Side-chain requirements for a minibinder against an SbsA Ig-like domain

The target is a bacterial SbsA Ig-like domain-containing protein, and the sequence studied may represent a single domain of it. Its binding site combines a largely hydrophobic stretch of β-strands with the adjoining loops.

Target sequence: MRRVTVMLATLACGLIGAAARADEITLDAVPPVVVKTVPEAGAGDVEASLTEIKVTFSKDMEDASWSWVTLSKESYPKVDGKPKYLADKRTCALPVKLEAGKTYAVWVNSEKFGNFKDADGRSAVPYLLVFKTKK

Starting binder, a helical design of 71 residues: QSDDSSSSSSSRRRKLQFLQSVEQIYRGFAKSNPDKKEKYQAAFEKMRKAARDDKATEADLMELFMEFLAI

In silico complex, binder last:
């Protein structure tokens, strides 16, 4: 008996992949997406006294798994603690210290870093949060 | 063999999708900071031109976006 069985299993995986695409069109197969942020994207009058930025996803997320990613050093907020998910299992808060009159941009996942993910390991669609604080 | 037409079409689609997101940010910033409205508008127009110009790269668009953020 040769290793033919292993090669047949590989071919079966290819066929399963095609069938899985057709059968996997369910709401559970949809990756998480950002549905709300605090501050709202494009908010241009945010109070610098805000102590957390928050992202809310379309589905329950894996706890203690996140990718708050730098766009640029100049636009990244000073982090003031460990991120945490709220009790809803969908909202992650990042503690921050903000400066007045400043523009902030933060990736919620990126092409390289996708640790915002659901329980099945599906990474959230990358999202760029941009806001500006009051002077 | 790579499909250059397909690759260029993907790049244009990504640039235009990004431009839609930037437009929402630009409108919010201009509303909240009317003294800078003309600067935001000029920066957004540069990005719009770059998104529609097949000779402009995604990196070129990102550089213009960084200029917009610096306003």
């Amino acid at each position: 008996m040769r290793r033919v069985t292993v090669m047949l299993a590989t071919l079966a995986c290819g066929l399963i992949g095609a069938a899985a695409r057709a059968d996997e069109i369910t709401l559970d197969a949809v990756p998480p997406v950002v549905v709300k942020t605090v501050p709202e994207a494009g908010a241009g009058d945010v109070e610098a006294s805000l102590t957390e930025i928050k992202v809310t996803f379309s589905k329950d997320m894996e706890d203690a798994s996140w990718s708050w990613v730098t766009l640029s050093k100049e636009s990244y907020p000073k982090v003031d603690g460990k991120p945490k998910y709220l009790a809803d299992k969908r909202t992650c808060a990042l503690p921050v210290k903000l400066e007045a009159g400043k523009t902030y941009a933060v990736w919620v996942n990126s092409e390289k870093f996708g640790n915002f993910k659901d329980a099945d390991g599906r990474s959230a669609v990358p999202y760029l949060l941009v806001f500006k604080t009051k002077k | 063999q790579s499909d250059d037409s397909s690759s260029s079409s993907s790049s244009r689609r990504r640039k235009l999708q990004f431009l839609q997101s930037v437009e929402q940010i630009y409108r919010g910033f201009a509303k909240s900071n009317p003294d800078k409205k003309e600067k935001y508008q000029a920066a957004f127009e540069k990005m719009r031109k770059a998104a529609r110009d097949d000779k402009a790269t995604e990196a070129d668009l990102m550089e213009l976006f960084m200029e917009f953020l610096a306003i």

At the outset, the binder's first helix lays Ile25 and Phe29 across the junction between the target's Gly42–Gly44 loop and the strand bearing Val130. From its third helix, Phe65, Met66 and Leu69 together cover target Leu71, Thr103 and Leu128. All structures and effects described here are computed, and none rests on a binding measurement. Each candidate carries mutations in the binder and is compared with the template, meaning the best design so far.

1. The first candidate combines Ile25Phe, Tyr40Phe and Leu69Val. Ile25 rests against target Gly42 and Val130, Tyr40 grazes target Lys132, and Leu69 meets target Thr103 through packing and a backbone hydrogen bond. The combination is of interest because it greatly impairs predicted binding, and it is set aside. No reliable bound arrangement emerges. A ring may be too bulky at position 25, although the three effects cannot be separated.

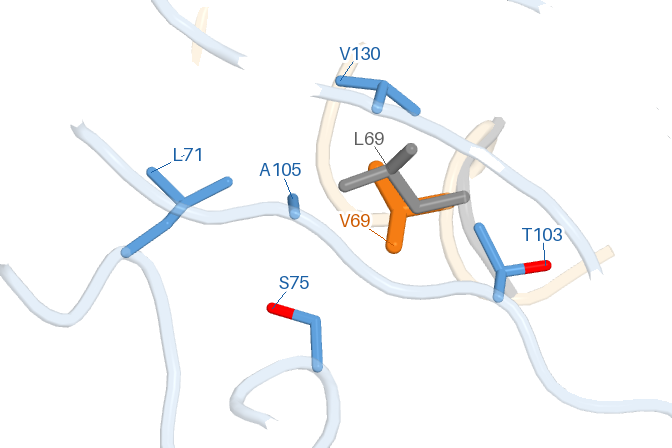
Leu69Val is overlaid on the template's pose near target Leu71, Thr103 and Val130, with the old side chain gray, the new one orange and target residues blue. Dashes in these pictures mark polar contacts in a single prediction; the discussion ignores those that don't recur across predictions.

2. Gly28Trp and Phe29Leu alter neighbours in the first helix. Gly28 lightly touches target Gly42 and Gly44, while Phe29 lies against the target's Gly42–Gly44 loop, Thr103 and Val130–Lys132. The variant is predicted to bind far less strongly than the template, which is retained. Its position on the target is uncertain. Tryptophan may crowd the loop, leucine may underfill the space left by the ring, or both.

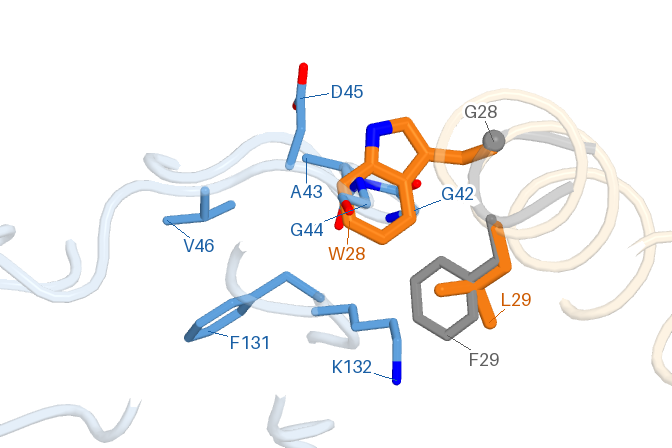
Gly28Trp and Phe29Leu are overlaid on the template's pose beside target Gly42–Val46, Phe131 and Lys132.

3. Phe65Thr and Leu69Asn change the third helix, where Phe65 contacts target Leu71 and Leu128, and Leu69 contacts target Thr103. For predicted binding the pair is harmful, and it is not kept. The complex cannot be modelled with confidence, plausibly because small polar side chains cover this hydrophobic surface poorly.

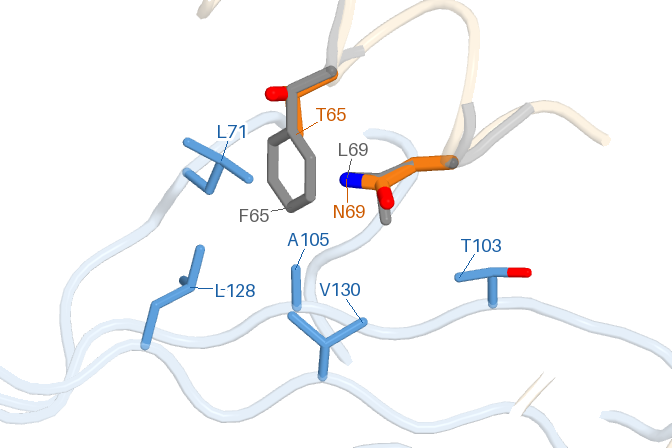
Phe65Thr and Leu69Asn are superimposed on the template's pose near target Leu71, Thr103 and Leu128.

4. Ala50Val enlarges a second-helix residue that has no persistent contact with the target. Once it is made, the binder is expected to grip about as tightly as the template, which stays unchanged. Valine also makes no lasting contact, which probably explains the indifference.

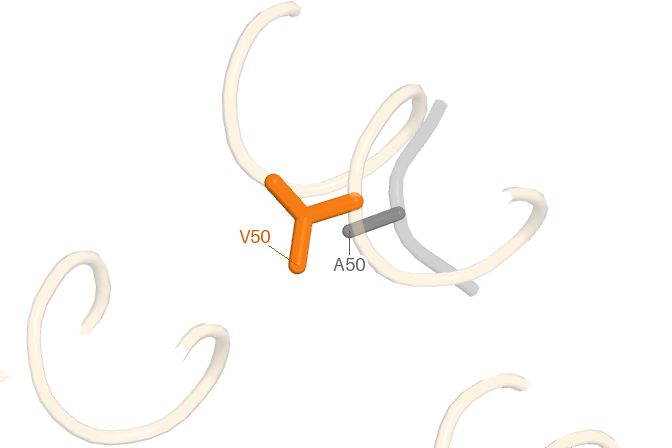
Ala50Val is shown with no target residue close enough to draw.

5. Phe29Trp enlarges the ring lodged between the target's Gly42–Gly44 loop and Val130–Lys132 strand. The mutation makes the design bind far worse in the prediction, so phenylalanine stays. No dependable pose is found. This single change shows that aromatic character is insufficient here, and suggests a space too closely fitted for an indole.

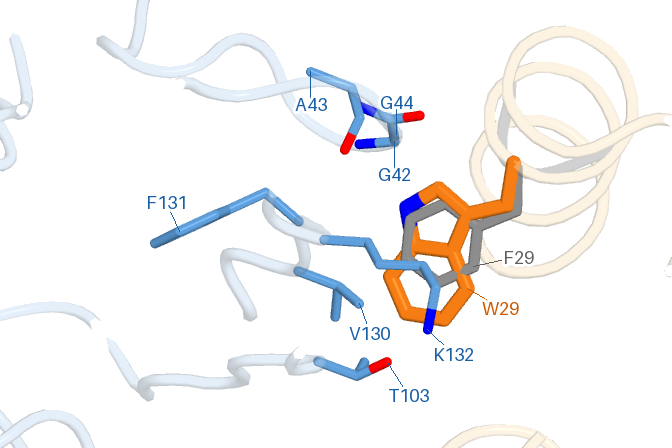
Phe29Trp is overlaid on the template's pose among target Gly42–Gly44, Thr103 and Val130–Lys132.

6. Lys39Ala removes a positive charge from a second-helix position with no steady partner on the target. It merits attention because it leaves predicted binding essentially unmoved, and the template is retained. Alanine likewise finds no partner, so the lysine appears to contribute little to the interface.

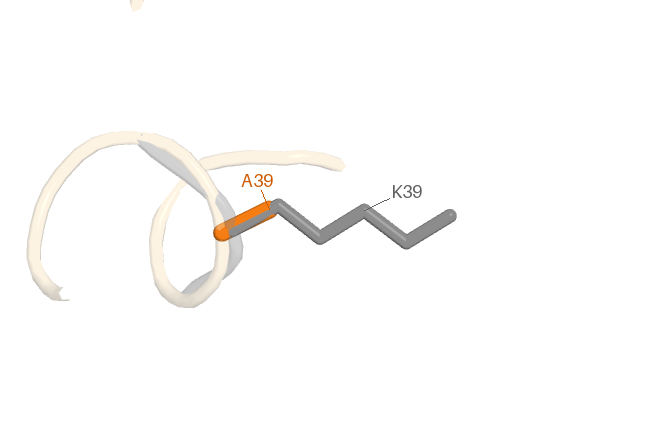
Lys39Ala is shown without target residues, none being near enough.

7. Gln24Arg, Asn33Asp and Asp35Gly are made together. Gln24 and Asp35 have no stable target contacts, whereas Asn33 hydrogen-bonds to the backbone of target Gly44 and leans on target Lys132. The variant is predicted to bind more strongly and becomes the template. Arg24 now brushes target Ala41 and Tyr127, while Asp33 and Gly35 make no steady contact. Binder Phe18 gains packing against target Trp107 and Leu128, and binder Phe29 trades its contact with target Gly44 for a backbone-to-backbone hydrogen bond with target Gly42. Binder Lys36 also no longer sits near the like charge of target Lys132. Better seating of the first helix and reduced repulsion may explain the gain, but no one mutation can be credited.

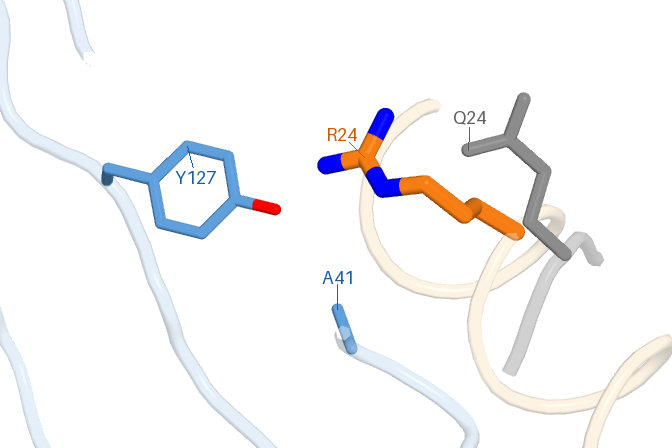
Gln24Arg is shown beside target Ala41 and Tyr127.

8. Tyr40Glu places an acid in the second helix, where tyrosine only just reaches target Lys132. For computed binding the mutation is very harmful, and it is discarded. Although glutamate could in principle pair with the lysine, no well-defined complex results. So slight a contact hardly explains the loss, and the tyrosine may instead support the binder's own fold.

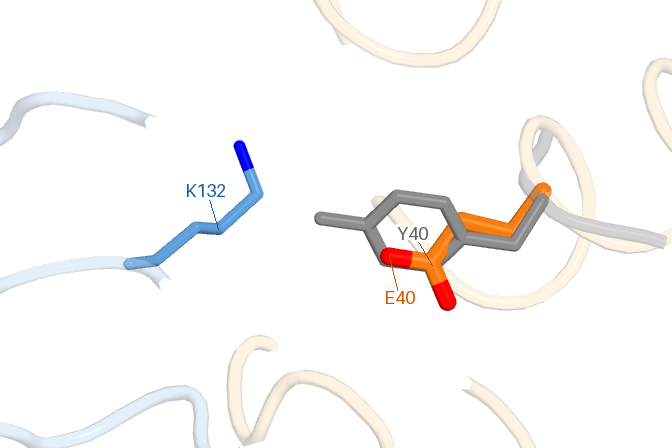
Tyr40Glu is overlaid on the template's pose near target Lys132.

9. This candidate carries Phe18Tyr, Phe29Tyr and Met66Ser. Phe18 lies against target Trp107 and Leu128, Phe29 occupies the junction of loop and strand, and Met66 skims target Leu71 and Ser72. With these mutations the binder is expected to grip far more loosely, so the template stands. Its placement becomes unreliable. Burying either new hydroxyl without a partner could be costly, as could losing the hydrophobic methionine.

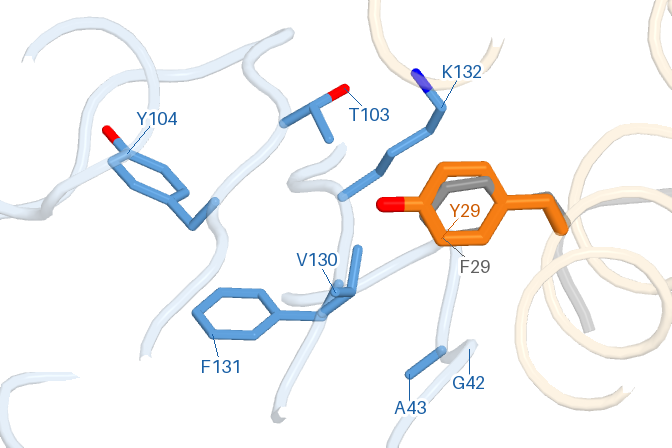
Phe29Tyr is superimposed on the template's pose among target Gly42, Ala43, Thr103, Tyr104 and Val130–Lys132.

10. Met66Phe alone replaces the methionine at the edge of target Leu71 and Ser72. It makes the design bind better in the prediction and is carried forward. Phe66 packs against both residues, although binder Phe29 loses contact with target Thr103 and binder Met62 with target Leu71. A broad, rigid ring probably covers this loop more effectively than a flexible chain.

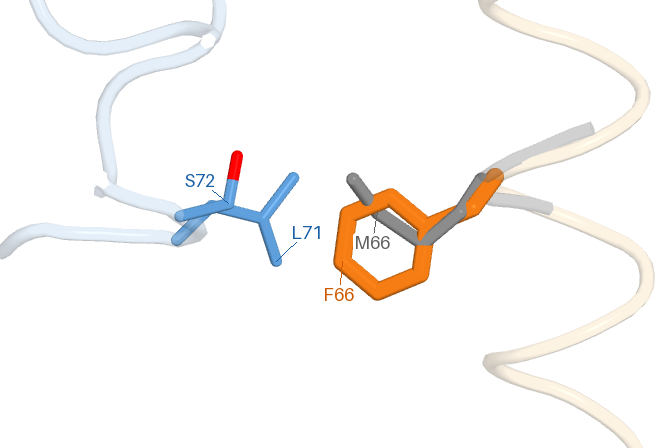
Met66Phe is shown beside target Leu71 and Ser72.

11. Phe29Ile and Phe66Leu exchange two rings for aliphatic side chains. Phe29 contacts target Gly42, Ala43 and Val130–Lys132, and Phe66 covers target Leu71 and Ser72. The pair is instructive because it severely impairs predicted binding, and both rings are retained. No trustworthy pose remains, suggesting that hydrophobicity cannot substitute for size and shape at one or both positions.

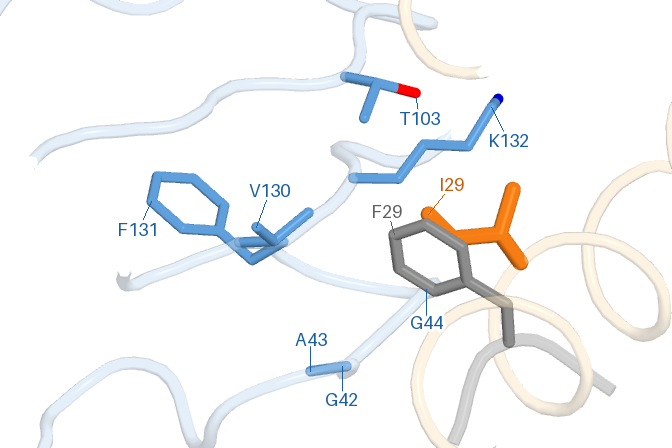
Phe29Ile is shown with target Gly42–Gly44, Thr103 and Val130–Lys132.

12. Ser7Gly and Gln17Thr alter first-helix residues that lack regular contact with the target. When binding is computed, the variant binds more strongly than the template and replaces it. Neither new residue engages the target, so the contacts do not explain the improvement.

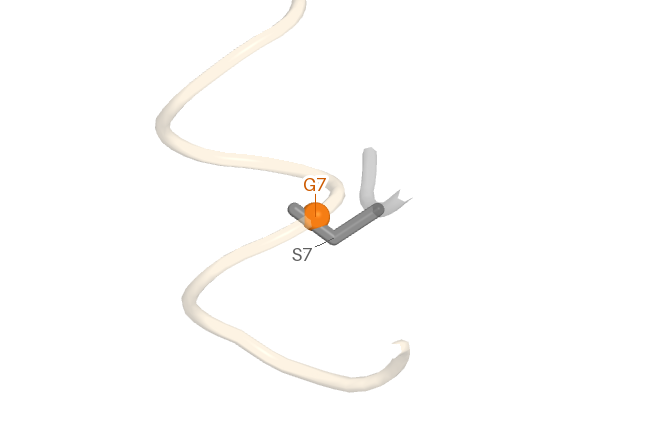
Ser7Gly is shown with no target residue within drawing distance.

13. Ile25Gly and Phe66His affect separate patches, with Ile25 on target Gly42 and Val130, and Phe66 on target Leu71 and Ser72. For predicted binding the pair is strongly detrimental, and it is dropped. His66 keeps the same partners, but Gly25 merely grazes target Gly42. Binder Phe29 regains target Thr103 while losing its hydrogen bond to target Gly42. Glycine plausibly leaves a cavity and loosens the helix, though the more polar histidine may share responsibility.

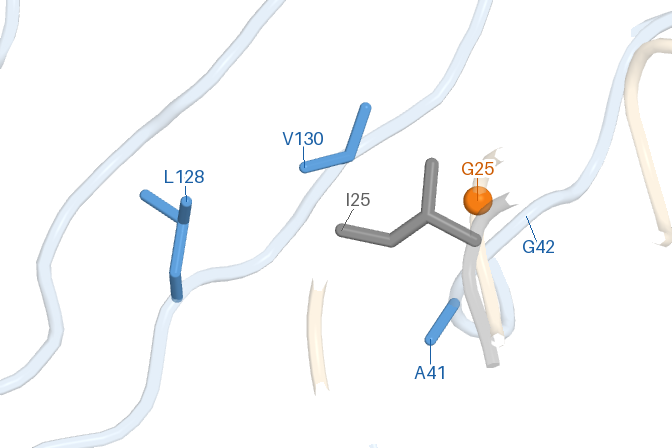
Ile25Gly is shown near target Ala41, Gly42, Leu128 and Val130.

14. Gln41Asp and Ala70Glu introduce acids into the second and third helices, at positions without steady target contacts. Once they are made, the binder is predicted to grip more tightly, and this candidate becomes the template. Neither acid acquires a partner. Longer-range attraction to the target's lysines is conceivable, but the contacts offer no explanation.

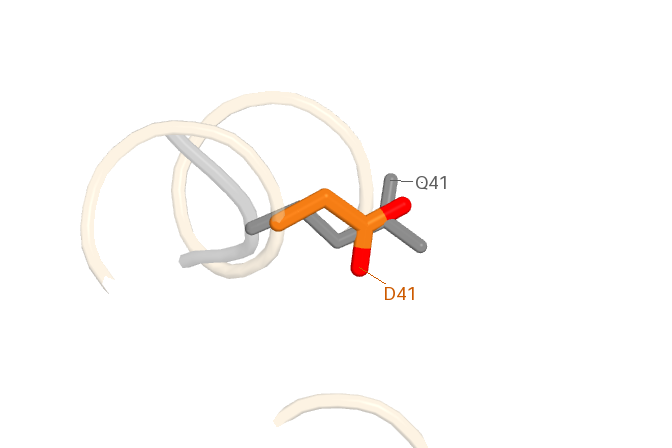
Gln41Asp is shown with no target residue near enough to include.

15. Ile25Gln, Ser32Gly and Phe65Arg are combined. In the current template, Ile25 touches target Gly42, Leu128 and Val130, Ser32 sits against target Gly44 and hydrogen-bonds to its backbone, and Phe65 rests on target Leu128. The mutations make the design bind far worse in the prediction and are not adopted. The binding geometry is unresolved. Polar groups on a hydrophobic strand and the loss of the serine hydroxyl are both plausible causes.

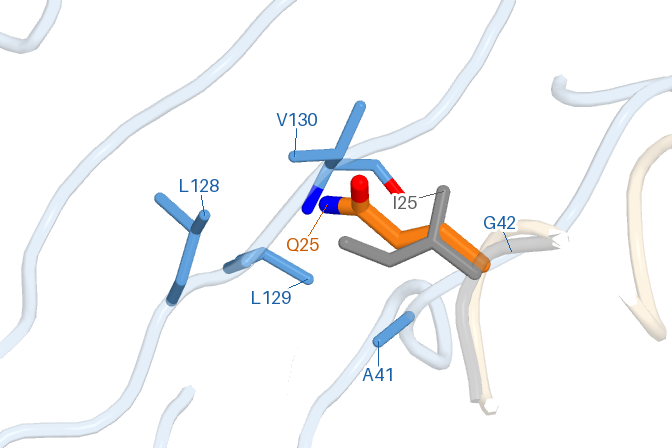
Ile25Gln is overlaid on the template's pose near target Ala41, Gly42 and Leu128–Val130.

16. Leu69Glu replaces a leucine that now only lightly touches target Leu71, Thr103, Val130 and Lys132. It deserves attention because it greatly weakens predicted binding, and leucine is kept. Glu69 hydrogen-bonds to target Ser75, packs against target Thr103, and forms backbone hydrogen bonds with target Thr103 and Lys132. Binder Lys36, meanwhile, approaches the like charge of target Lys135. The new bonds probably fail to repay this repulsion and the cost of stripping water from a carboxylate beside hydrophobic residues.

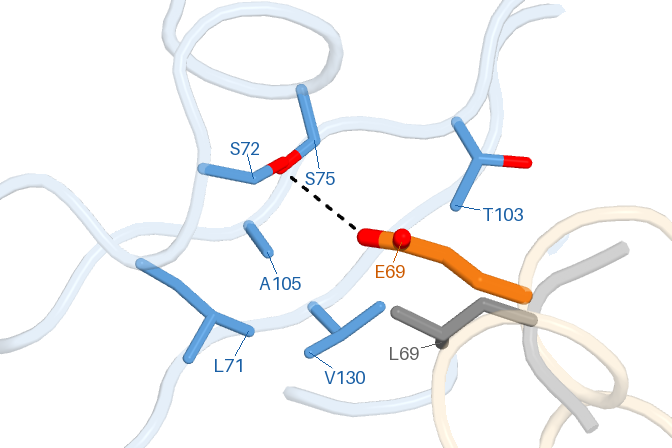
Leu69Glu is shown among target Leu71, Ser75, Thr103 and Val130.

17. Ile25Ala shortens the side chain on target Gly42, Leu128 and Val130, while Leu69Tyr enlarges the one bordering target Thr103. The variant is computed to bind much less strongly than the template, which remains in place. Ala25 retains only target Val130, and Tyr69 lies against target Ser75 and Thr103, hydrogen-bonding to the latter's backbone. The binder shifts, bringing its Arg14 to target Glu111 and its Ser21 to target Leu128, while its Phe29 loses the hydrogen bond to target Gly42. The added contacts apparently cannot compensate for a disturbed centre.

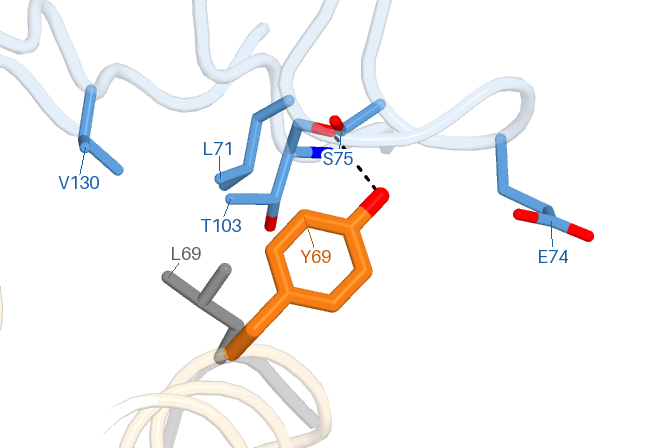
Leu69Tyr is shown among target Leu71, Glu74, Ser75, Thr103 and Val130.

18. Phe18Val replaces the ring resting on target Trp107 and Leu128. For modelled binding the mutation is highly damaging, and it is not carried forward. Val18 makes no sustained contact, and binder Phe29 loses its packing against target Ala43. Valine seems too short to reach this patch, which may help hold the whole first helix in position.

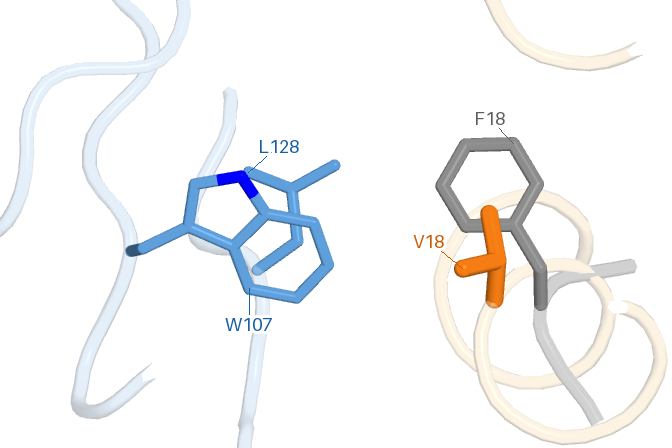
Phe18Val is shown beside target Trp107 and Leu128.

19. Ile25Tyr and Phe29Leu alter adjacent helical turns that together cover target Gly42, Ala43, Leu128 and Val130–Lys132. With both in place, the binder is expected to hold the target far more loosely, and the template is retained. No convincing pose is obtained. Extra bulk at position 25 apparently does not make up for a smaller residue at 29, and may itself clash.

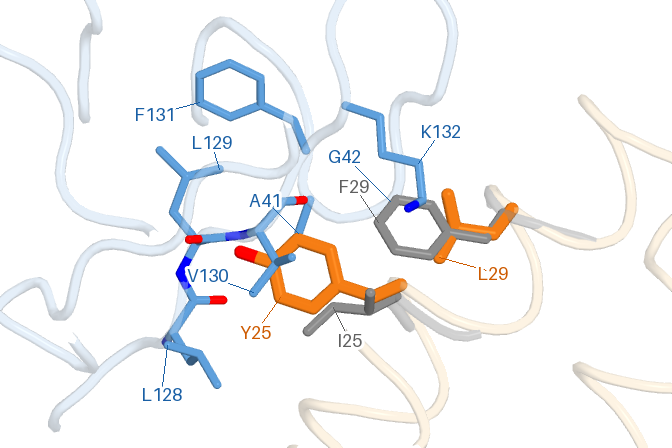
Ile25Tyr and Phe29Leu are overlaid on the template's pose near target Ala41, Gly42 and Leu128–Lys132.

The best design overall is candidate 14, which carries Ser7Gly, Gln17Thr, Gln24Arg, Asn33Asp, Asp35Gly, Gln41Asp, Met66Phe and Ala70Glu. It is predicted to bind far better than the starting design, and its interface is modelled with confidence.

Final sequence: QSDDSSGSSSSRRRKLTFLQSVERIYRGFAKSDPGKKEKYDAAFEKMRKAARDDKATEADLMELFFEFLEI

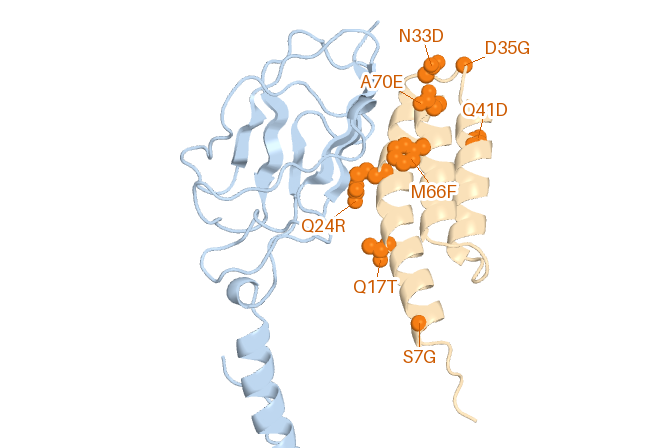
The final complex is shown with the target pale blue, the binder pale orange and the side chains that differ from the start as orange spheres.

Taken together, the predictions favor a binder with a closely fitted hydrophobic ridge along its first helix. Phe18 supplies a ring for target Trp107 and Leu128, and Ile25 a medium-sized, branched side chain for target Gly42, Leu128 and Val130. Phe29 fills the junction between the target's loop and Val130–Lys132, with a backbone hydrogen bond to target Gly42. Every candidate altering one of these three fares far worse, although only positions 18 and 29 are tested singly. Polar residues flank the ridge, with binder Arg24 finally packed against target Ala41 and Tyr127, and binder Ser32 bonded to the backbone of target Gly44.

On the binder's third helix, the predictions favor Phe65 against target Leu128, phenylalanine over methionine at position 66 against target Leu71 and Ser72, and leucine at position 69. They argue against resizing the central side chains, making the hydrophobic contacts polar, or placing glutamate at binder positions 40 and 69, however marginal those residues appear. Additional hydrogen bonds do not ensure stronger predicted binding, and some gains arise away from the interface, but every improved candidate keeps Phe18, Ile25 and Phe29.